# Nanobody mutants against a cupin barrel protein

The target was a Cupin 2 conserved barrel domain-containing protein from leotiomyceta.

Target sequence: MSQDEAERKVREWGFNSVFTWTDRPNAHYPPHTHAGLTTHLILQGSLTLTYPDDEEPTKLVCGPGFRLDVDAHRRHEVWIGESGCTYVIGE

Starting nanobody, numbered sequentially along the chain: QVQLQESGGGLVQAGGSLRLSCVASGRSLSDFLMVWFRQAPGKERKFVAAILDDGTSYAESVKGRFTISRDNAKNTVHLQMNSLKPEDTAVYYCHSLLLLSSEGYWGKGTQVTVSS

Here is the predicted structure of the unmutated complex.
């Protein structure tokens, strides 16, 4: 899926502010929580999501084609994969 | 809470330059992705440029003409706009976003008008 096709798809989901960003390899987003809705459609590379407050936290590896809508009130932590991660952000 | 205020807009002739600034108050933006969007009347809001740490991204329509930069000591992001064209006419909005989250803030916008 090209960047243009992915951005159109995210706009079709109903997001009005849409752009593409590439995170550097192994970037780390420490545990946090917040309100609101932002979507992420992965195009290349991967990221790993965990919910550290779960009794037995597991890691979810998200690759190309995955749509990530982070649960607003659930504390979460993210690591960017070794090859970086390119994703479309919709707000 | 974060408040963003844009400045530096105005009227300029085609081929000219402008430098936009976005000053943040309330908290440091060093961990935020900072983004410029623009919106012409009756059109969708369009991505222009983004910066996080040393990383930048540009819309194809502005590549080579616009430069985004950040001064964390002054909690400020800049957009240097060179070789301006009439199609760059829009309200330019500063946006801050904490990546992989829903925490984000918008400025009120600054008008840029490029005459031929």
């Amino acid at each position: 899926m090209s960047q243009d096709e992915a951005e159109r798809k995210v706009r079709e989901w109903g997001f009005n502010s849409v752009f593409t960003w590439t995170d550097r390899p192994n970037a780390h987003y420490p545990p946090h929580t917040h309100a609101g809705l932002t979507t992420h459609l992965i195009l290349q590379g991967s990221l790993t999501l965990t919910y550290p407050d779960d009794e037995e936290p597991t890691k979810l590896v998200c690759g190309p084609g995955f749509r990530l809508d982070v649960d607003a009130h659930r504390r979460h932590e993210v690591w960017i994969g070794e090859s970086g991660c390119t994703y479309v952000i919709g707000e | 809470q974060v408040q963003l205020q844009e400045s530096g807009g105005g009227l300029v002739q085609a081929g000219g330059s402008l430098r936009l600034s976005c000053v943040a108050s309330g908290r440091s933006l060093s961990d935020f992705l900072m983004v410029w969007f623009r919106q012409a009347p009756g059109k969708e809001r369009k991505f222009v440029a983004a910066i996080l740490d040393d990383g930048t991204s540009y819309a194809e329509s502005v590549k080579g003409r616009f430069t985004i930069s950040r001064d964390n000591a002054k909690n400020t992001v800049h957009l240097q706009m060179n070789s301006l064209k009439p199609e760059d006419t829009a309200v330019y909005y500063c946006h801050s976003l904490l990546l992989l989250s829903s925490e984000g803030y918008w400025g009120k916008g600054t008008q840029v008008t490029v005459s031929s």

All structures and binding outcomes here were computed, and none was checked by experiment.

## The CDR3 loop and its surroundings

The first mutant combined Leu99Phe, Ser101Lys and Glu103Gln in the binder, and was predicted to bind far worse than the start. Leu99 had rested on target Trp21 and Tyr29, while Ser101 lay against target His34 and made a backbone hydrogen bond to Thr38. The mutant could not be placed reliably, leaving the cause unclear, and was dropped.

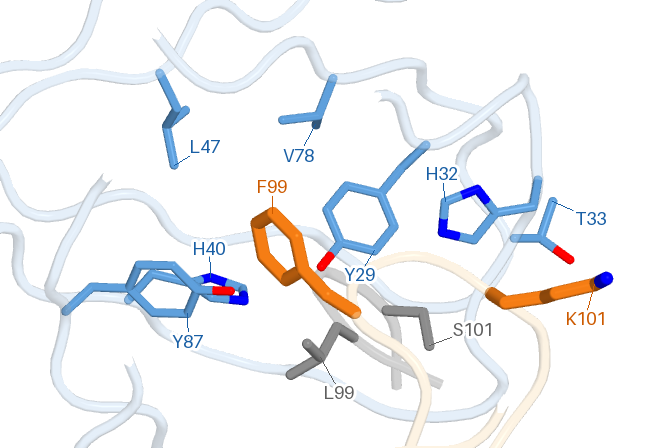
Leu99Phe and Ser101Lys near target Tyr29, His32 and His40, with old side chains gray, new ones orange and target residues blue. The close-ups each come from a single predicted structure, whose polar contacts are dashed; the discussion ignores those that don't recur across predictions.

With Ser102Gly, the binder's modelled hold tightened greatly. Serine had hydrogen-bonded to target His34 and Gly36, whereas glycine only grazed that loop, and binder Ser101 lost its bond to target Thr38. Lost contacts hardly explained a gain, but glycine may have allowed a more comfortable backbone turn. This became the running best.

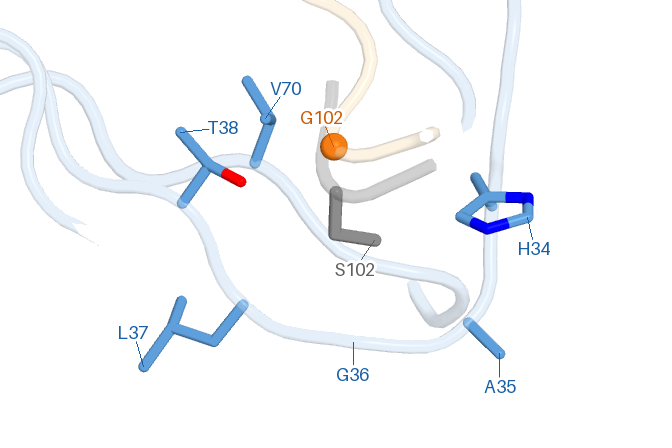
Ser102Gly beside target His34, Gly36 and Thr38.

Predicted binding for the Gly55Leu, Leu100Phe and Gly104Ser mutant was stronger than for the running best. In CDR2, Leu55 lay against target Trp21 and Arg24, where glycine had offered almost nothing. Phe100 occupied the pocket lined by target Tyr29, His40, Val78 and Tyr87, also reaching Leu47, Leu68 and Ile80, and Ser104 hydrogen-bonded to target Glu91. Any of these could have helped, and all were carried forward.

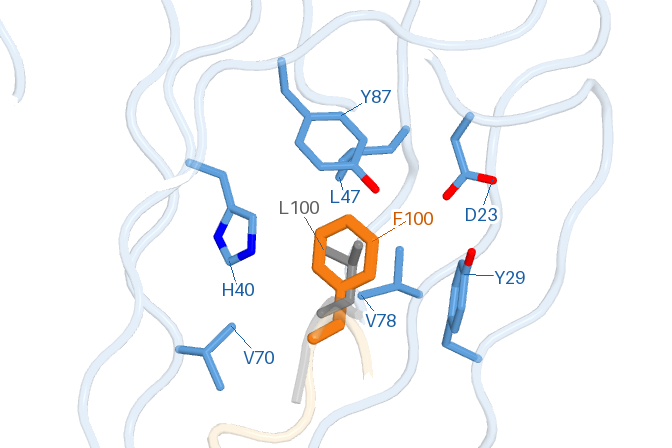
Leu100Phe among target Tyr29, His40, Leu47, Val78 and Tyr87.

Leu55Thr, His95Arg and Phe100Leu together severely impaired predicted binding. Arg95 replaced histidine's hydrogen bond to target Glu91 with a salt bridge, but the whole binder shifted. Leu100 sat outside the pocket, by target Tyr29, Pro30 and His32, Thr55 lost target Arg24, and binder Val35 and Phe37 left target Phe19. The new charge pair apparently could not make up for that packing, and the mutant was dropped.

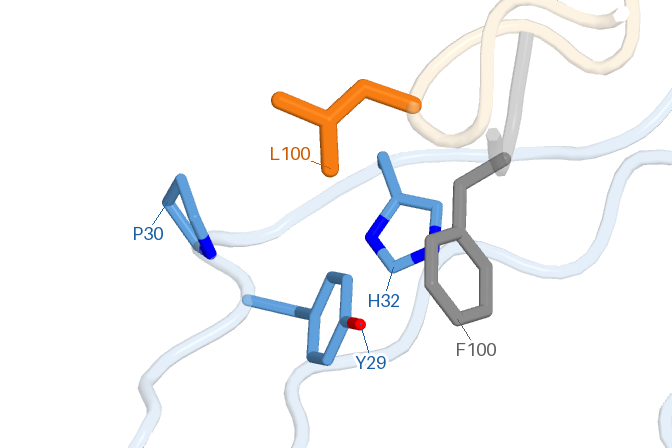
Phe100Leu near target Tyr29, Pro30 and His32, with the old binder laid onto the new pose.

Carrying Gly102Tyr, the binder was expected to bind worse than the running best. Tyrosine spread over the target from His34 to Thr38 and hydrogen-bonded to the backbone of Val70, but glycine's backbone bond to target His34 disappeared. As with serine, more contact was no advantage, suggesting that backbone freedom mattered more here. Glycine stayed.

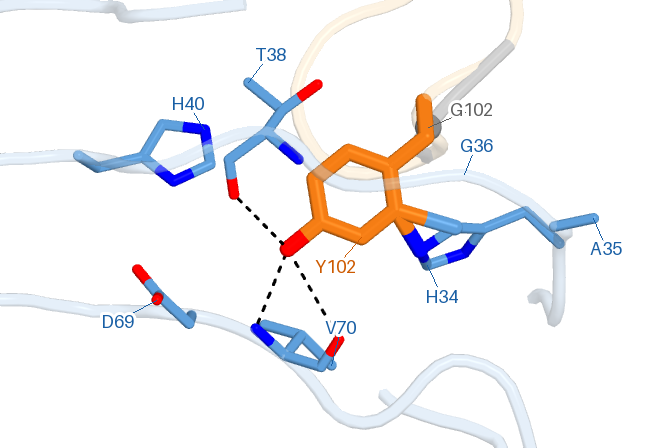
Gly102Tyr beside target His34, Gly36, Thr38 and Val70.

## The face around target Phe19 and Trp21

Leu33Ile, in CDR1, left predicted binding essentially unchanged. Both isomers covered target Phe19 and Trp21, and binder Leu97 picked up a contact with Phe19. These rings seemed to accept either aliphatic shape, and the running best stood.

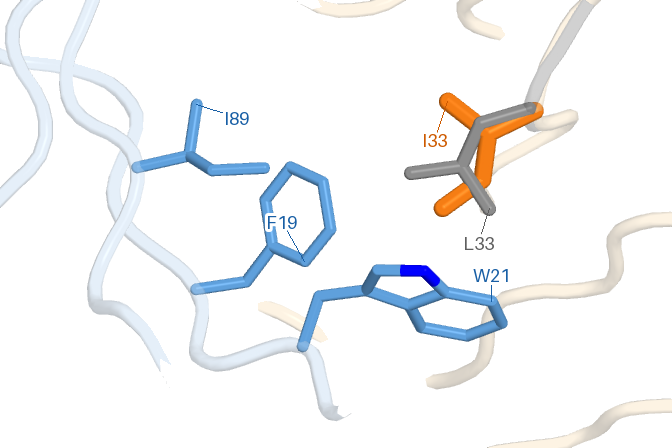
Leu33Ile against target Phe19 and Trp21.

With Leu55Val, the computed hold on the target loosened. Valine still touched target Trp21 and Arg24, so the contacts alone did not explain the decline. Its shorter, beta-branched side chain may have covered them less well, and leucine was retained.

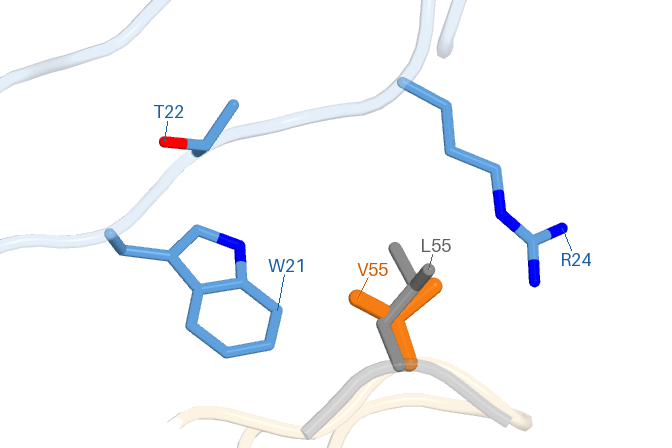
Leu55Val beside target Trp21 and Arg24.

Predicted binding for Thr56Tyr was about level with the running best. Both residues merely brushed target Trp21, so the added ring apparently found nothing to stack against. It was not adopted.

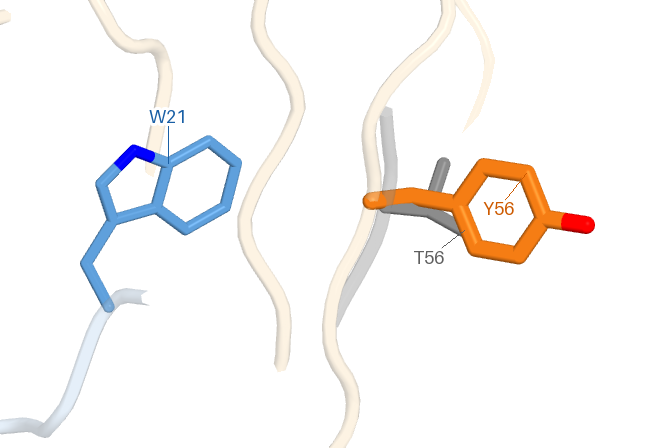
Thr56Tyr near target Trp21.

Ile51Val, Leu55His and Leu97Phe in combination sharply weakened modelled binding. Position 51 stayed peripheral, but His55 lost leucine's contact with target Arg24, and Phe97 kept target Ile89 while losing Glu91. Binder Asp54 gained a salt bridge to Arg24, which did not rescue the mutant. Poorer packing at either 55 or 97 could have been responsible, and none of the mutations was kept.

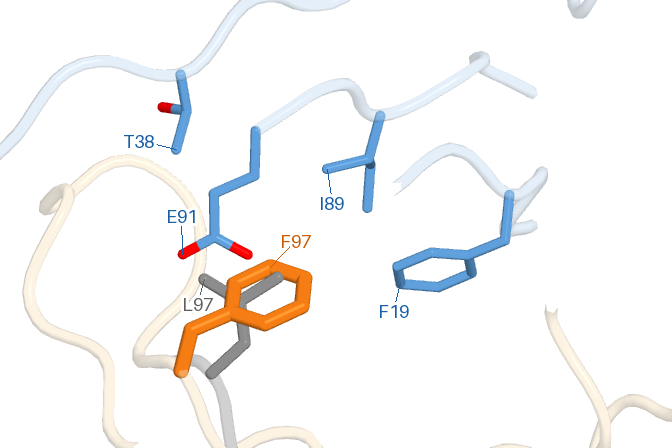
Leu97Phe among target Phe19, Thr38, Ile89 and Glu91.

## The pocket and its rim

Carrying Val35Thr, Leu99Glu and Phe100Trp, the binder was predicted to bind much worse than the running best. Thr35 gave up most of valine's contact with target Phe19. Glu99 hydrogen-bonded to target Tyr29 and Tyr87 but brought its negative charge close to Asp23, while Trp100 stayed in the pocket and also bonded to Tyr87. Repulsion and lost hydrophobic cover may have outweighed the new bonds. The mutant was set aside without tryptophan being tested separately.

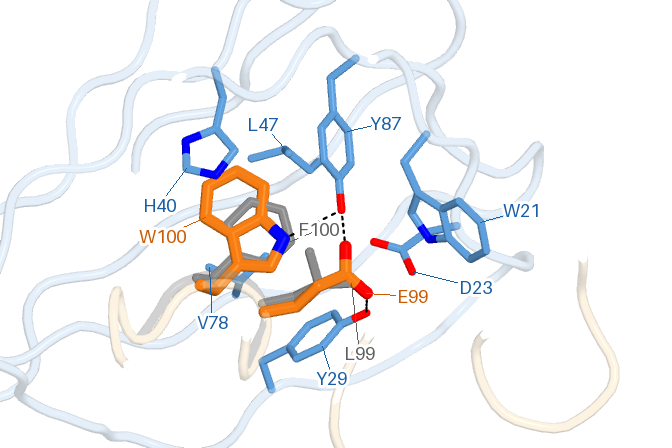
Phe100Trp and Leu99Glu near target Asp23, Tyr29, His40 and Tyr87.

Leu33Ile, Leu52Lys and Leu97Tyr together enhanced predicted binding. Ile33 and Lys52 kept their predecessors' contacts, lysine presumably laying its methylenes on target Trp21. Tyr97 retained target Ile89, reached Thr38 and hydrogen-bonded to His40, while binder Ser101 gained a main-chain bond with target His34. Since Leu33Ile alone had been neutral, the gain probably came from 52 or 97, with tyrosine's hydroxyl an attractive explanation. This became the running best.

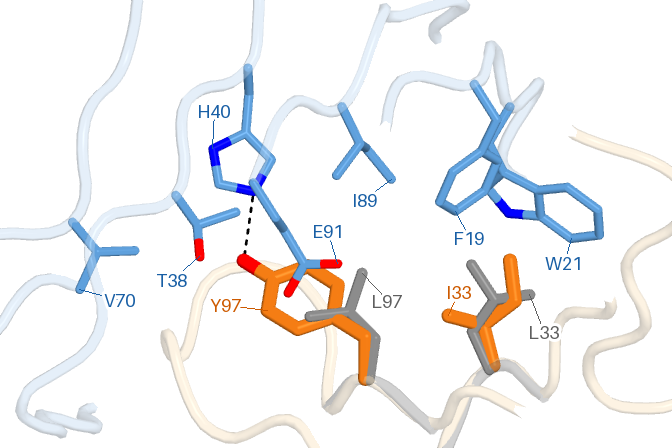
Leu97Tyr and Leu33Ile near target Phe19, Trp21, Thr38, His40 and Ile89.

With Phe100Thr, the modelled hold was about the same. Threonine abandoned the pocket's interior and touched only target Tyr29 and His32, and binder Tyr97 lost its bond to target His40. Meanwhile, binder framework residues Phe37, Lys46 and Phe47 gained contacts with target Val18, Arg11 and Thr20, respectively. These may have compensated, so filling the pocket did not appear indispensable. The running best kept phenylalanine.

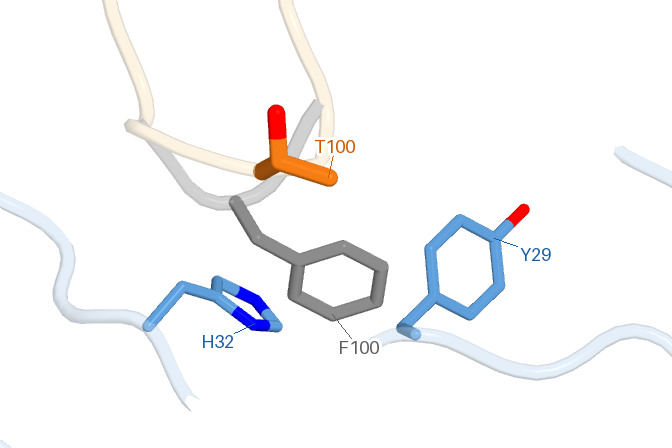
Phe100Thr beside target Tyr29 and His32, with the old binder laid onto the new pose.

## The CDR contacts from target Trp21 to Glu91

Predicted binding for Leu55Arg was weaker than for the running best. Arginine still lay against target Trp21 and Arg24, but the main-chain bond between binder Ser101 and target His34 was lost. A positive charge beside Arg24 may have been unwelcome, although the earlier valine result suggested that shape also counted. Leucine stayed.

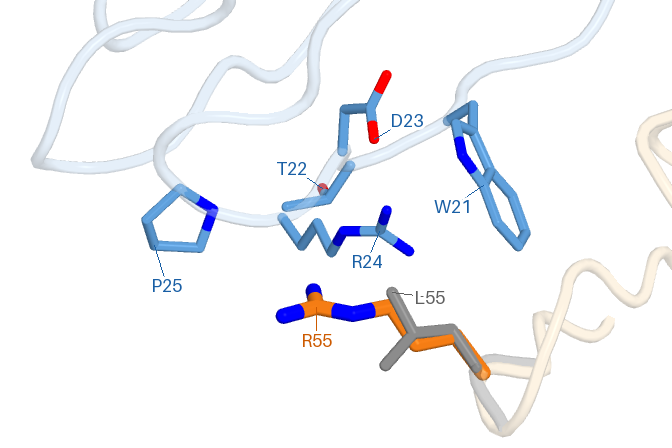
Leu55Arg beside target Trp21 and Arg24.

Tyr97Val on its own greatly impaired computed binding. Valine only grazed target Glu91, giving up the packing on Thr38 and Ile89 and the hydrogen bond to His40. Binder Phe100 also lost target Ile80, and Ser101 its main-chain bond to His34. Tyrosine therefore seemed to brace the surrounding loop as well as make its own contacts, and it was retained.

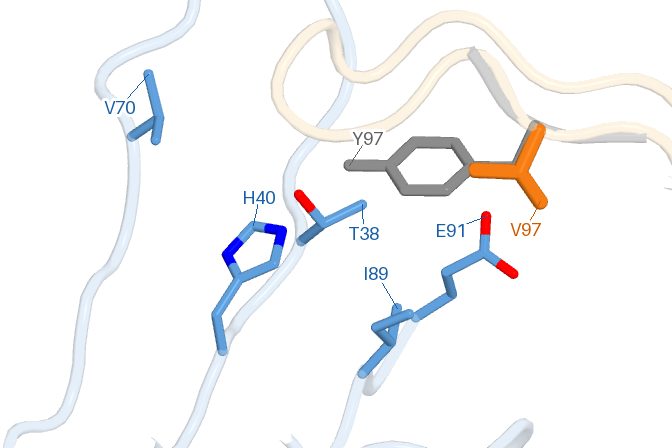
Tyr97Val near target Thr38, His40, Ile89 and Glu91.

Carrying Ser28Asn, Ile33Leu and Asp54Gly, the binder was expected to bind far worse than the running best. Position 28 made no lasting contact in either form, and Leu33 covered target Phe19 and Trp21 as before. Gly54, however, lost aspartate's salt bridge to target Arg24. That was the likeliest cause, although it was not isolated, and the mutant was dropped.

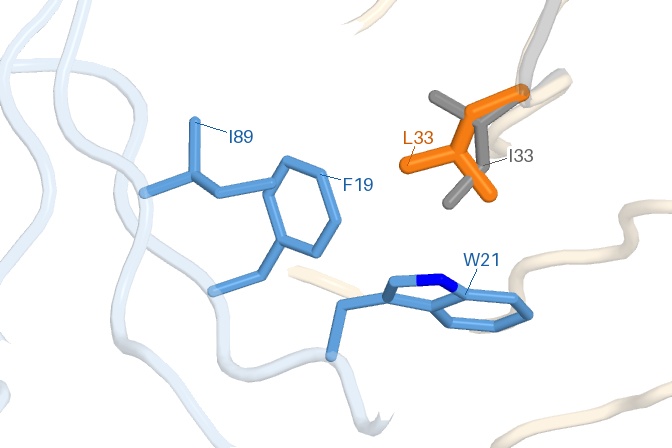
Ile33Leu against target Phe19 and Trp21.

Ile33His, Ile51Asp and Leu99Ile together caused a large drop in predicted binding. His33 added a hydrogen bond to target Trp21, Asp51 stayed peripheral, and Ile99 extended from target Tyr29 to Tyr87 and Ile89. However, binder Tyr97 lost its bond to target His40, and binder Glu44 and Arg45 lost contacts with target Arg11. The polar substitutions may have unsettled the binding face, and nothing was carried forward.

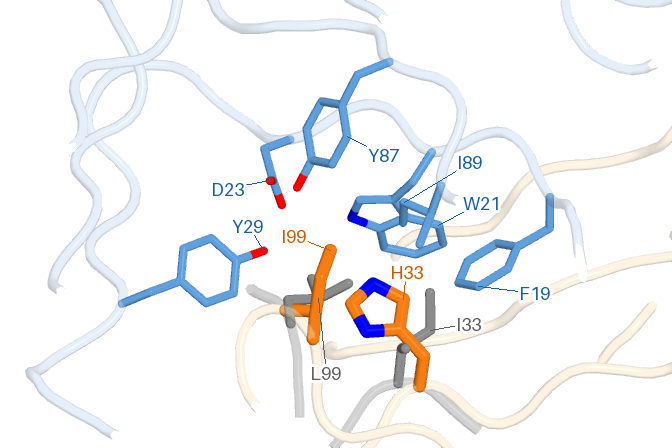
Leu99Ile and Ile33His near target Phe19, Trp21, Tyr29, Tyr87 and Ile89.

With Leu55Gln, Gly102Ile and Ser104Lys, the modelled hold loosened greatly. Gln55 added a hydrogen bond to the backbone of target Thr22. Ile102 pressed against target His34, Ala35 and Gly36, and binder Ser101 lost its bond to His34. Lys104 gave up serine's hydrogen bond to target Glu91 without forming a salt bridge. Earlier single mutants made both 55 and 102 plausible culprits, and the running best stood.

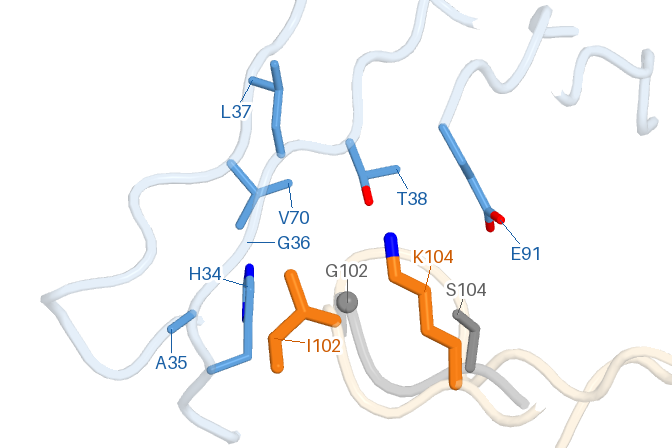
Gly102Ile and Ser104Lys near target His34, Ala35, Gly36 and Glu91.

## The whole interface

The best design overall carried Leu33Ile, Leu52Lys, Gly55Leu, Leu97Tyr, Leu100Phe, Ser102Gly and Gly104Ser. It was predicted to bind far better than the start, with a confidently modelled interface.

Final sequence: QVQLQESGGGLVQAGGSLRLSCVASGRSLSDFIMVWFRQAPGKERKFVAAIKDDLTSYAESVKGRFTISRDNAKNTVHLQMNSLKPEDTAVYYCHSYLLFSGESYWGKGTQVTVSS

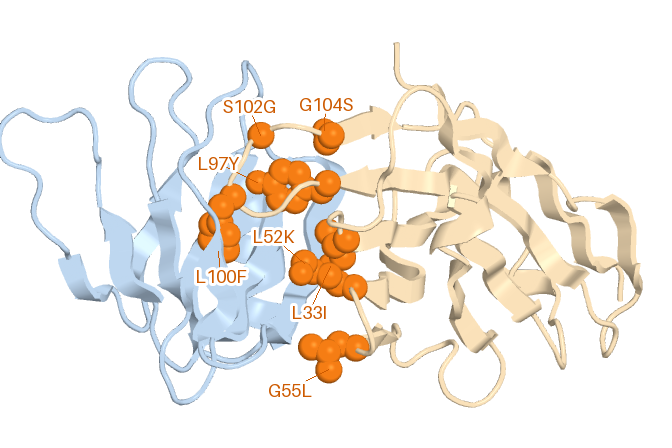
The final complex, with the target pale blue, the binder pale orange and side chains that differ from the start as orange spheres.

The predictions favored nonpolar cover for target Phe19 and Trp21, supplied by binder Ile or Leu33, Val35, Phe37, Phe47 and Leu55. Around that patch, the models placed acidic partners against the target's arginines: binder Asp53 and Asp54 for Arg24, and Glu44 for Arg11.

In CDR3, they favored Tyr97 reaching target His40 and a flexible glycine at 102 beside the target's His34 loop. Binder His95 and Ser104 supplied hydrogen bonds to target Glu91, though neither was tested alone. Phe100 suited the hydrophobic pocket, but threonine did about as well with rearranged contacts.

The clearest things to avoid were a side chain at binder position 102, valine at 97, and valine or arginine at 55. Combined mutants also argued, less directly, against removing Asp54, placing an acid near target Asp23, or making the cover over target Phe19 more polar. Extra contacts or hydrogen bonds alone were a poor guide to predicted binding.